# Recognition of a Burkholderia DUF7079 protein by a minibinder

The target is a DUF7079 family protein from Burkholderia sp. Ac-20379.

Target sequence: MRSARSGGLSDLNTPMNTATREFVWAIMSEFFVDTEIDYDAEAAKLARFPEDALRTIFFEDVAPVCGPNLLTPIPPIWLGFDTRALVAAIHLQRAKCERSLTSRLRHRAAVCYYRLRLGGVWKDVAAALERARPPAP

Starting binder: SYERLKKLKLLSKKEVKILKKGLESDDDEEFEKAKDEFYKIMAKKSKNLKEVRKSIDWWVDSYETGLISQENIRKVLLNIVEFFSN

Folding the sequences together gives this model.
Amino acid sequence: MRSARSGGLSDLNTPMNTATREFVWAIMSEFFVDTEIDYDAEAAKLARFPEDALRTIFFEDVAPVCGPNLLTPIPPIWLGFDTRALVAAIHLQRAKCERSLTSRLRHRAAVCYYRLRLGGVWKDVAAALERARPPAP
Amino acid sequence: SYERLKKLKLLSKKEVKILKKGLESDDDEEFEKAKDEFYKIMAKKSKNLKEVRKSIDWWVDSYETGLISQENIRKVLLNIVEFFSN
């Protein structure tokens, strides 16, 4: 007997595999270019994932690599990040944190800093995610 | 602030001319020399401008590690040269 299990909230809490995390990283990097971004278009690609998971990825994985681009005091120009190099940089960051207490502490400090400085960017992303989600049943 | 930084006009007309020539070059060796000269000049000029110095350090490091392309770092450096020009 075969039965299909319907998607539920428990399915949304399943940990992301590596390929899915790398996809999310690449899409999220678009929020860190210093030019006009279609927030709704990019958020629609992410709306199927739990917001709390996306928030964690945004601040802990992507912002420490890409965040300085948004914090420059000089007028923005459009910069696309190289996806392969971005993914490699985030993997390297995570590996350093696994192997070194000093790297882990420095990373935690960076995350706190970006939560303070880029909270407004995340608020705009979260609003776009909410707009992209179908109404709850 | 952004407007106050622009009014500093950190780069002389001579510096702007020399840097633009090298940064616009299609010759990779000439470009790399100009990038290094830009970095040297801005290290002196932005000594008391912590956020400017941090941004430049981050952009140059990002290029050196492949996060942004040569075409993109060229655009960034030329933008900075224009921003601080007389």

Every structure and binding outcome here is a computed prediction, and nothing has been measured.

## The target's proline-rich loop and its flanks

In trial 1, the binder substitutions S55T+N79I+F83L come out far behind the parent, here the starting design, in the prediction. In the parent, S55 hydrogen-bonds to target T72, N79 hydrogen-bonds to the backbone of target P75, and F83 lies against target I74 and P75. Isoleucine has no side-chain donor, which may matter, but no reliable pose emerges to test the idea.

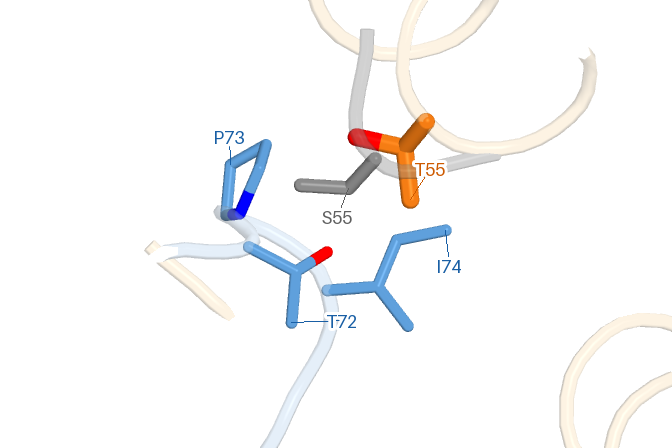
S55T beside target T72, P73 and I74, with the old side chain gray, the new one orange and target residues blue. These views use one predicted model apiece and draw its polar contacts as dashes; only those that persist from model to model count as bonds in the text.

Trial 2, L5V+I80F, underperforms in silico. The parent's L5, on helix 1, rests on target P73, and its I80, on helix 5, meets target I74. Both positions stay hydrophobic, so reach or shape may be the problem, although the variant's placement is uncertain.

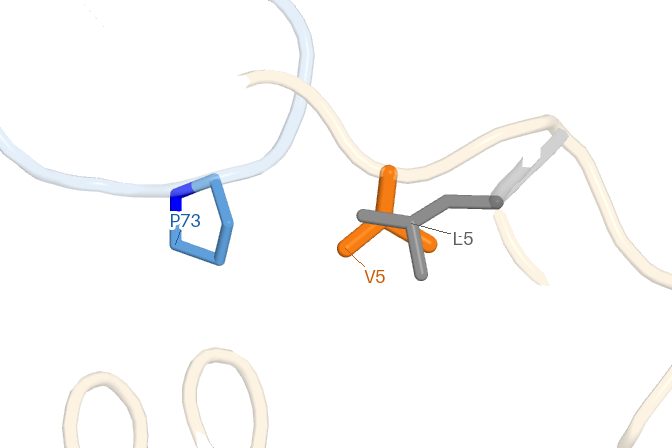
L5V near target P73.

L5M+L67Y+N79Y falls far behind in the prediction in trial 3. Binder loop residue L67 normally nestles among target V65, F81 and L86 while pairing its backbone with target D82. Tyrosine could be too bulky for that nonpolar patch, but without a dependable pose the other substitutions are equally suspect.

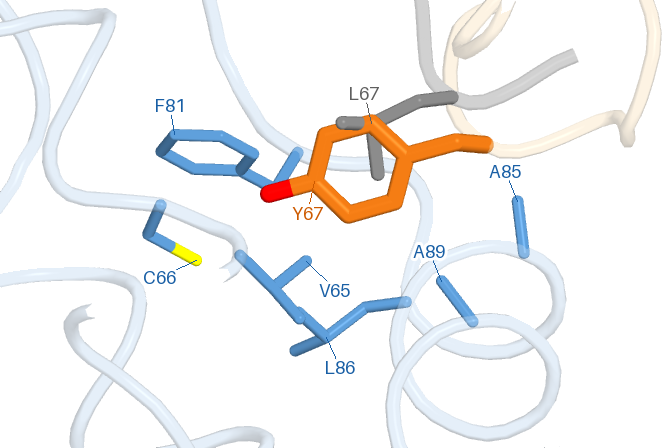
L67Y among target V65, F81, A85 and L86.

Trial 4 makes S55N+N72H and underperforms by a wide margin in silico. Both replace hydrogen-bonding residues: S55 reaches target T72, and N72 bonds to the backbone of target G80 while touching target L79. The larger polar groups may miss the required geometry, though the model cannot place this binder with confidence.

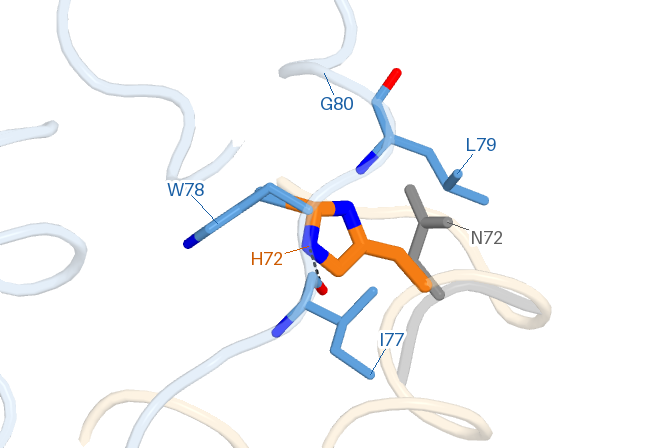
N72H near target I77, W78, L79 and G80.

With N79D+F83L, trial 5 comes out behind in the prediction. Aspartate cannot donate a hydrogen bond to the backbone of target P75, and leucine offers target I74 and P75 less surface than an aromatic ring. Either could contribute, but the bound arrangement is unresolved.

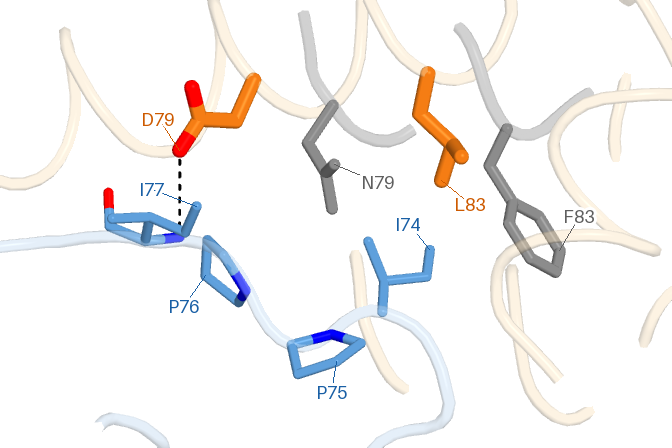
N79D+F83L beside target I74, P75, P76 and I77.

## The target's F81 patch and the binder's periphery

Trial 6, L67M+N79H, outperforms the parent in silico. Flexible M67 retains leucine's contacts and also reaches target A85. H79 keeps the hydrogen bond to the backbone of target P75, as a ring with an NH donor can. Binder N72 loses its bond to target G80, and both position 79 and V76 let go of target I77, so the contacts only partly explain the gain. This variant becomes the parent.

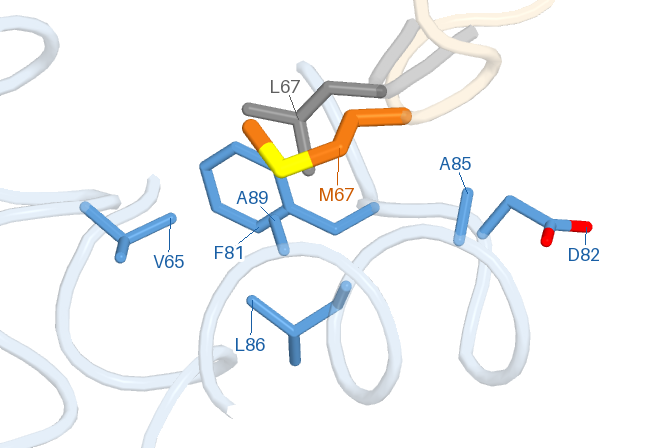
L67M among target V65, F81, D82, A85 and L86.

In trial 7, Y2I+F84Y lands far behind in the prediction. Binder Y2 had covered target P75, whereas I2 finds no lasting partner. Y84 still touches target I74, as F84 did. Aromatic rings stack well on proline, making the lost ring a plausible cause, though the added hydroxyl at 84 may also cost something.

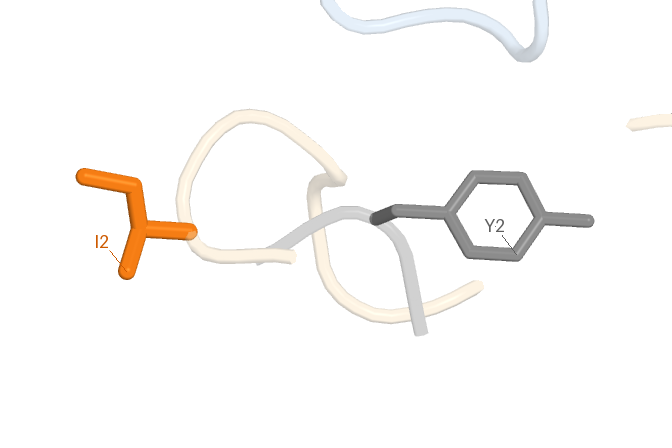
Y2I, with the old binder laid onto the new pose and no target residue close enough to draw.

E51Y+K75L, in trial 8, underperforms heavily in silico. The parent's E51, on helix 4, leans on target P73, while K75 only grazes target I77. Making these charged positions more hydrophobic yields no trustworthy pose, and the old contacts do not reveal why.

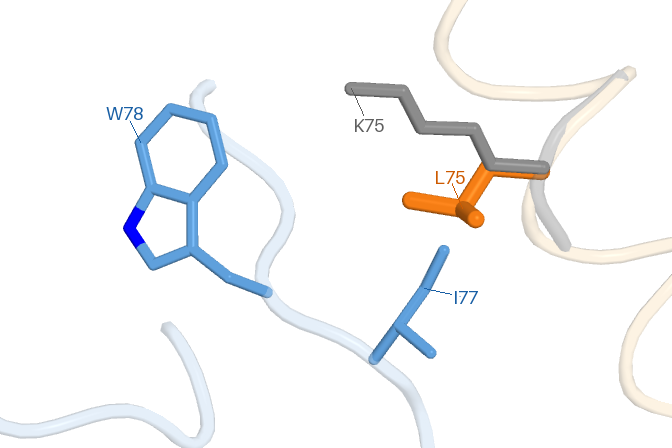
K75L near target I77 and W78, with the variant laid onto the parent's pose.

Trial 9 combines W59Y+M67L+I73F and comes out ahead in the prediction. Y59 preserves tryptophan's hydrogen bond to target N69 but packs against target L79 instead of T72, I74 and P76. The restored L67 gives up target A85, and position 73 has no persistent target contact before or after. Elsewhere, binder Y2 spreads onto target P73 and I74, and V76 regains target I77, while W58 loses a bond to the backbone of target V65. The smaller ring at 59 may let the loop settle differently, but its share is not isolated. All three substitutions carry forward.

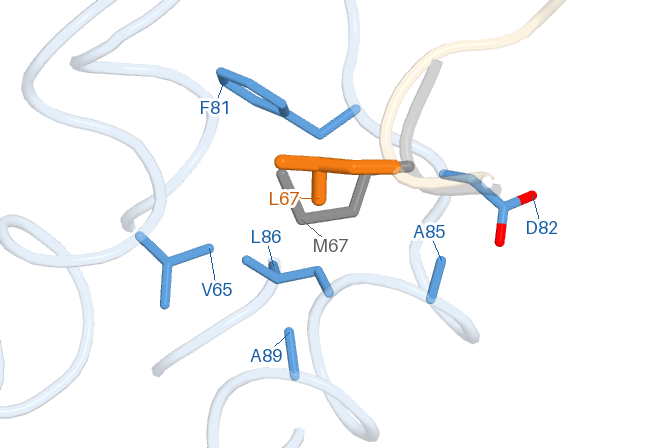
M67L among target V65, F81, D82, A85 and L86.

R4K+L8K finishes about level with the parent in the prediction in trial 10. Neither helix 1 position holds a steady contact with the target, with either side chain. Binder Y2 slips off target P73 and I74, and V76 off target I77, suggesting that these contacts are not decisive. The parent is retained.

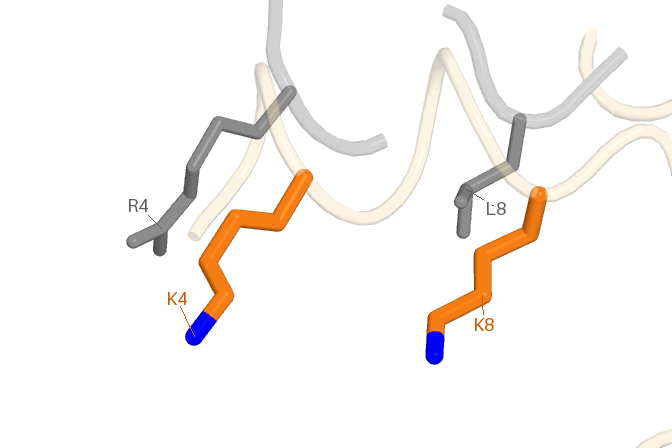
R4K+L8K, with no target residue close enough to draw.

In trial 11, Y59L+I68A underperforms badly in silico. Binder Y59 had bonded to target N69 and touched L79, while binder I68 lay against target L79 and F81. Now the pose shifts: L59 meets target P76, A68 meets target I77, and binder S55 trades target T72 for I74. Removing a polar anchor along with nonpolar bulk probably leaves the loop poorly located.

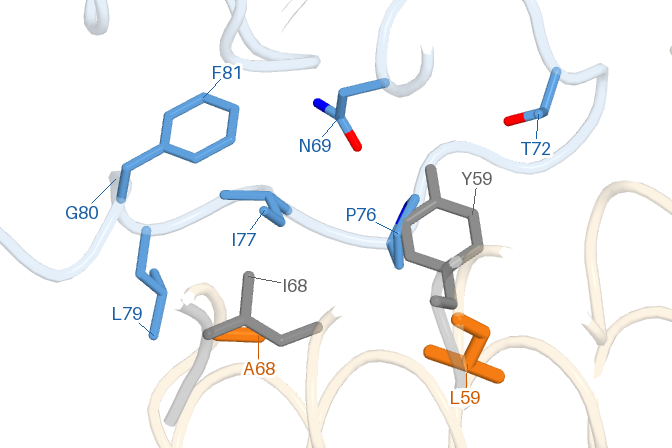
Y59L+I68A with target N69, P76, I77, L79 and F81.

## Around the target's T72 and I74

Trial 12, K75N+I80Y, comes out far ahead in the prediction. Y80 maintains isoleucine's packing against target I74 and adds a hydrogen bond to target T72. N75, like the lysine, merely brushes target I77. Binder S55 gains target P73, W58 recovers its backbone bond to target V65, and H79 shifts its packing from target P75 to I74, although L67 and V76 shed some packing. Tyrosine's ring and hydroxyl seem well matched to neighboring nonpolar and polar residues, but K75N may contribute too. The pair defines the new parent.

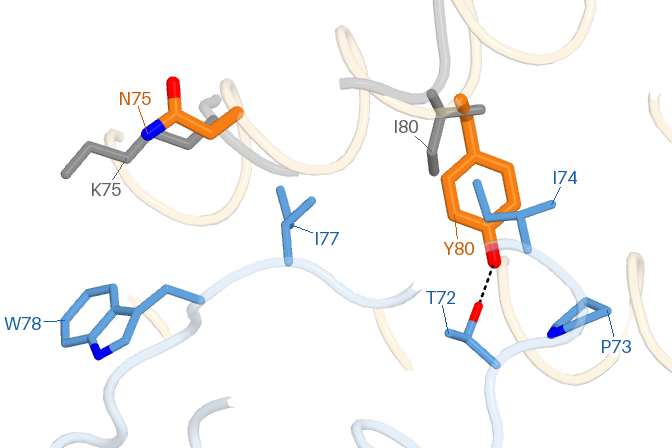
K75N+I80Y with target T72, P73, I74, I77 and W78.

S55A+I68V+Y80L drops far behind in the prediction in trial 13. The binder loses both the S55 and Y80 hydroxyls that bond to target T72, and valine shortens the side chain facing target L79 and F81. These losses could explain why no convincing pose is found.

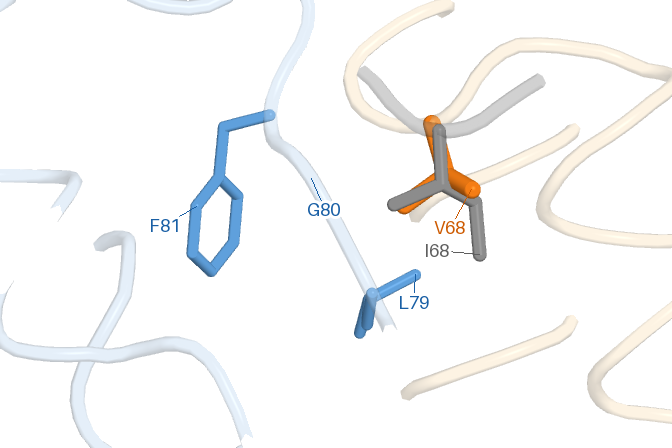
I68V beside target L79, G80 and F81.

Trial 14, Y80S+F83N, underperforms severely in silico. S80 scarcely reaches target I74 and P75 and makes no bond to T72, while N83 keeps target P75 but loses I74. The binder shifts, with S55 and Y59 moving onto target I74 and Y2 leaving target P75. A hydroxyl on a short side chain apparently cannot stand in for tyrosine, at least with the neighboring ring also gone.

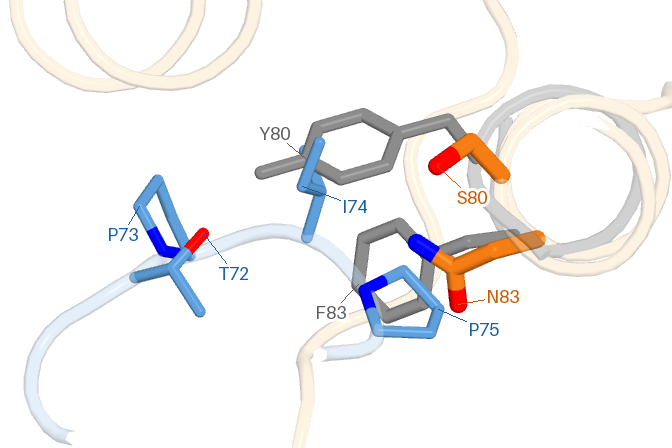
Y80S+F83N beside target T72, P73, I74 and P75.

With E51R+N72R+Y80W, trial 15 ends far behind in the prediction. In the parent, E51 touches target P73, N72 again bonds to the backbone of target G80, and Y80 spans target T72 and I74. All three replacements are larger and two add positive charge. Crowding is possible, but the pose is too uncertain to say.

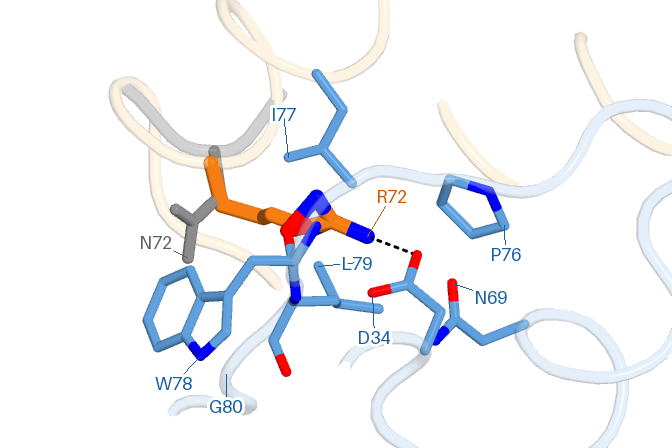
N72R with target D34, N69, I77, L79 and G80.

In trial 16, L5T+Y80Q greatly underperforms the parent in silico. Binder position 5 moves from target P73 to P75. Q80 still touches target I74 but, although polar, forms no bond to T72. Binder S55 and H79 also lose packing against the loop. Glutamine may lack the reach and rigidity to position its polar group as tyrosine does.

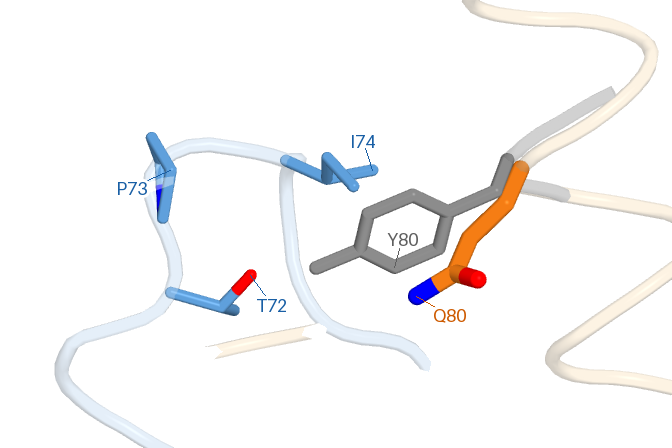
Y80Q beside target T72, P73 and I74.

N72Y+Y80F, in trial 17, comes out well behind in the prediction, by a large margin. F80 keeps target I74 but has no hydroxyl for T72. Y72 exchanges the backbone bond to target G80 for a bond to N69 and packing on I77 and L79, while binder I68 loses target L79. The result fits a role for the Y80 hydroxyl, although the rearrangement around position 72 could also be responsible.

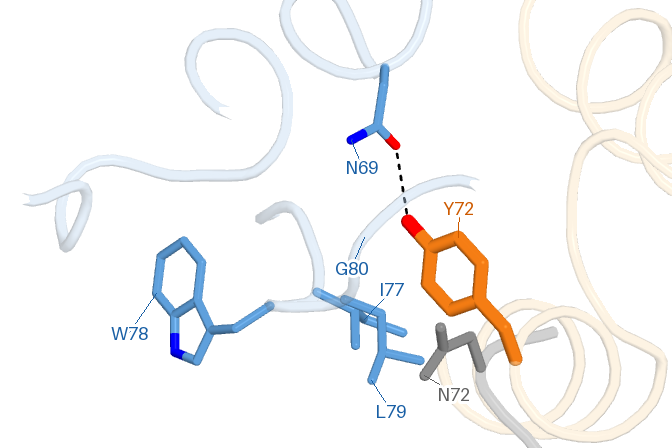
N72Y with target N69, I77, L79 and G80.

Trial 18, Y2F+E51S+F83D, underperforms sharply in silico. F2 reproduces tyrosine's contacts with target P73, I74 and P75, but S51 hardly reaches target P73 and D83 only skims target I74. Binder H79 loses its bond to target P75, and V76 and F84 lose their packing. A carboxylate facing this nonpolar stretch is a likely liability, though it is not tested alone.

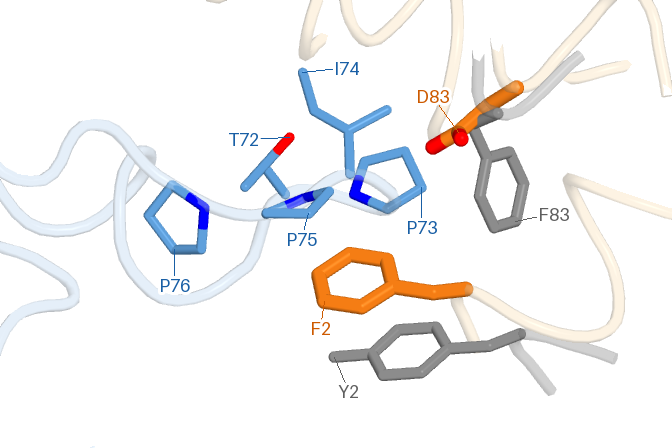
Y2F+F83D beside target T72, P73, I74, P75 and P76.

## What the target wants

The best design comes from trial 12 and carries W59Y+I73F+K75N+N79H+I80Y. It far outperforms the starting binder in silico, with a confidently predicted interface.

Final binder: SYERLKKLKLLSKKEVKILKKGLESDDDEEFEKAKDEFYKIMAKKSKNLKEVRKSIDWYVDSYETGLISQENFRNVLLHYVEFFSN

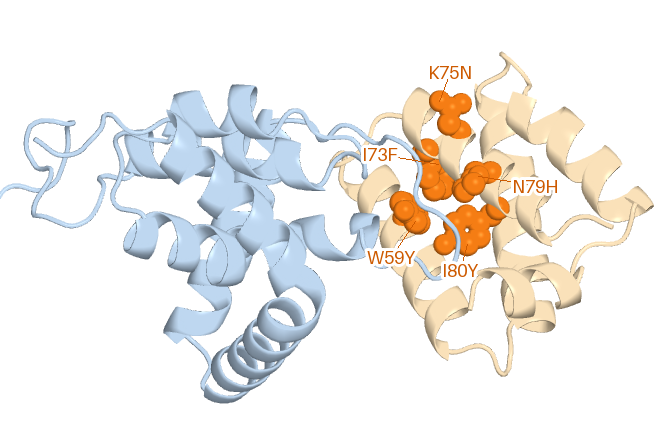
The final complex, with the target pale blue, the binder pale orange and side chains that differ from the start as orange spheres.

The predictions favor nonpolar cover for the target's P73–I74–P75 stretch, supplied by aromatic rings at binder positions 2, 80 and 83, with support from L5 and F84. On the other flank, binder W58 and I68 pack against target L79 and F81, while leucine or methionine at 67 meets target F81 and L86 and pairs backbones with target D82.

They also favor precisely placed polar groups: binder S55 and Y80 for target T72, Y59 for target N69, N72 for the target G80 backbone, and a donor such as H79 for the target P75 backbone. Tyrosine at 80 appears especially well suited, since every variant replacing it falls far behind.

Because substitutions always come in groups, these assignments remain inferences. The predictions disfavor stripping the hydroxyls facing target T72, shrinking the rings at binder 2 and 83, enlarging binder N72, and placing aspartate beside target I74 and P75.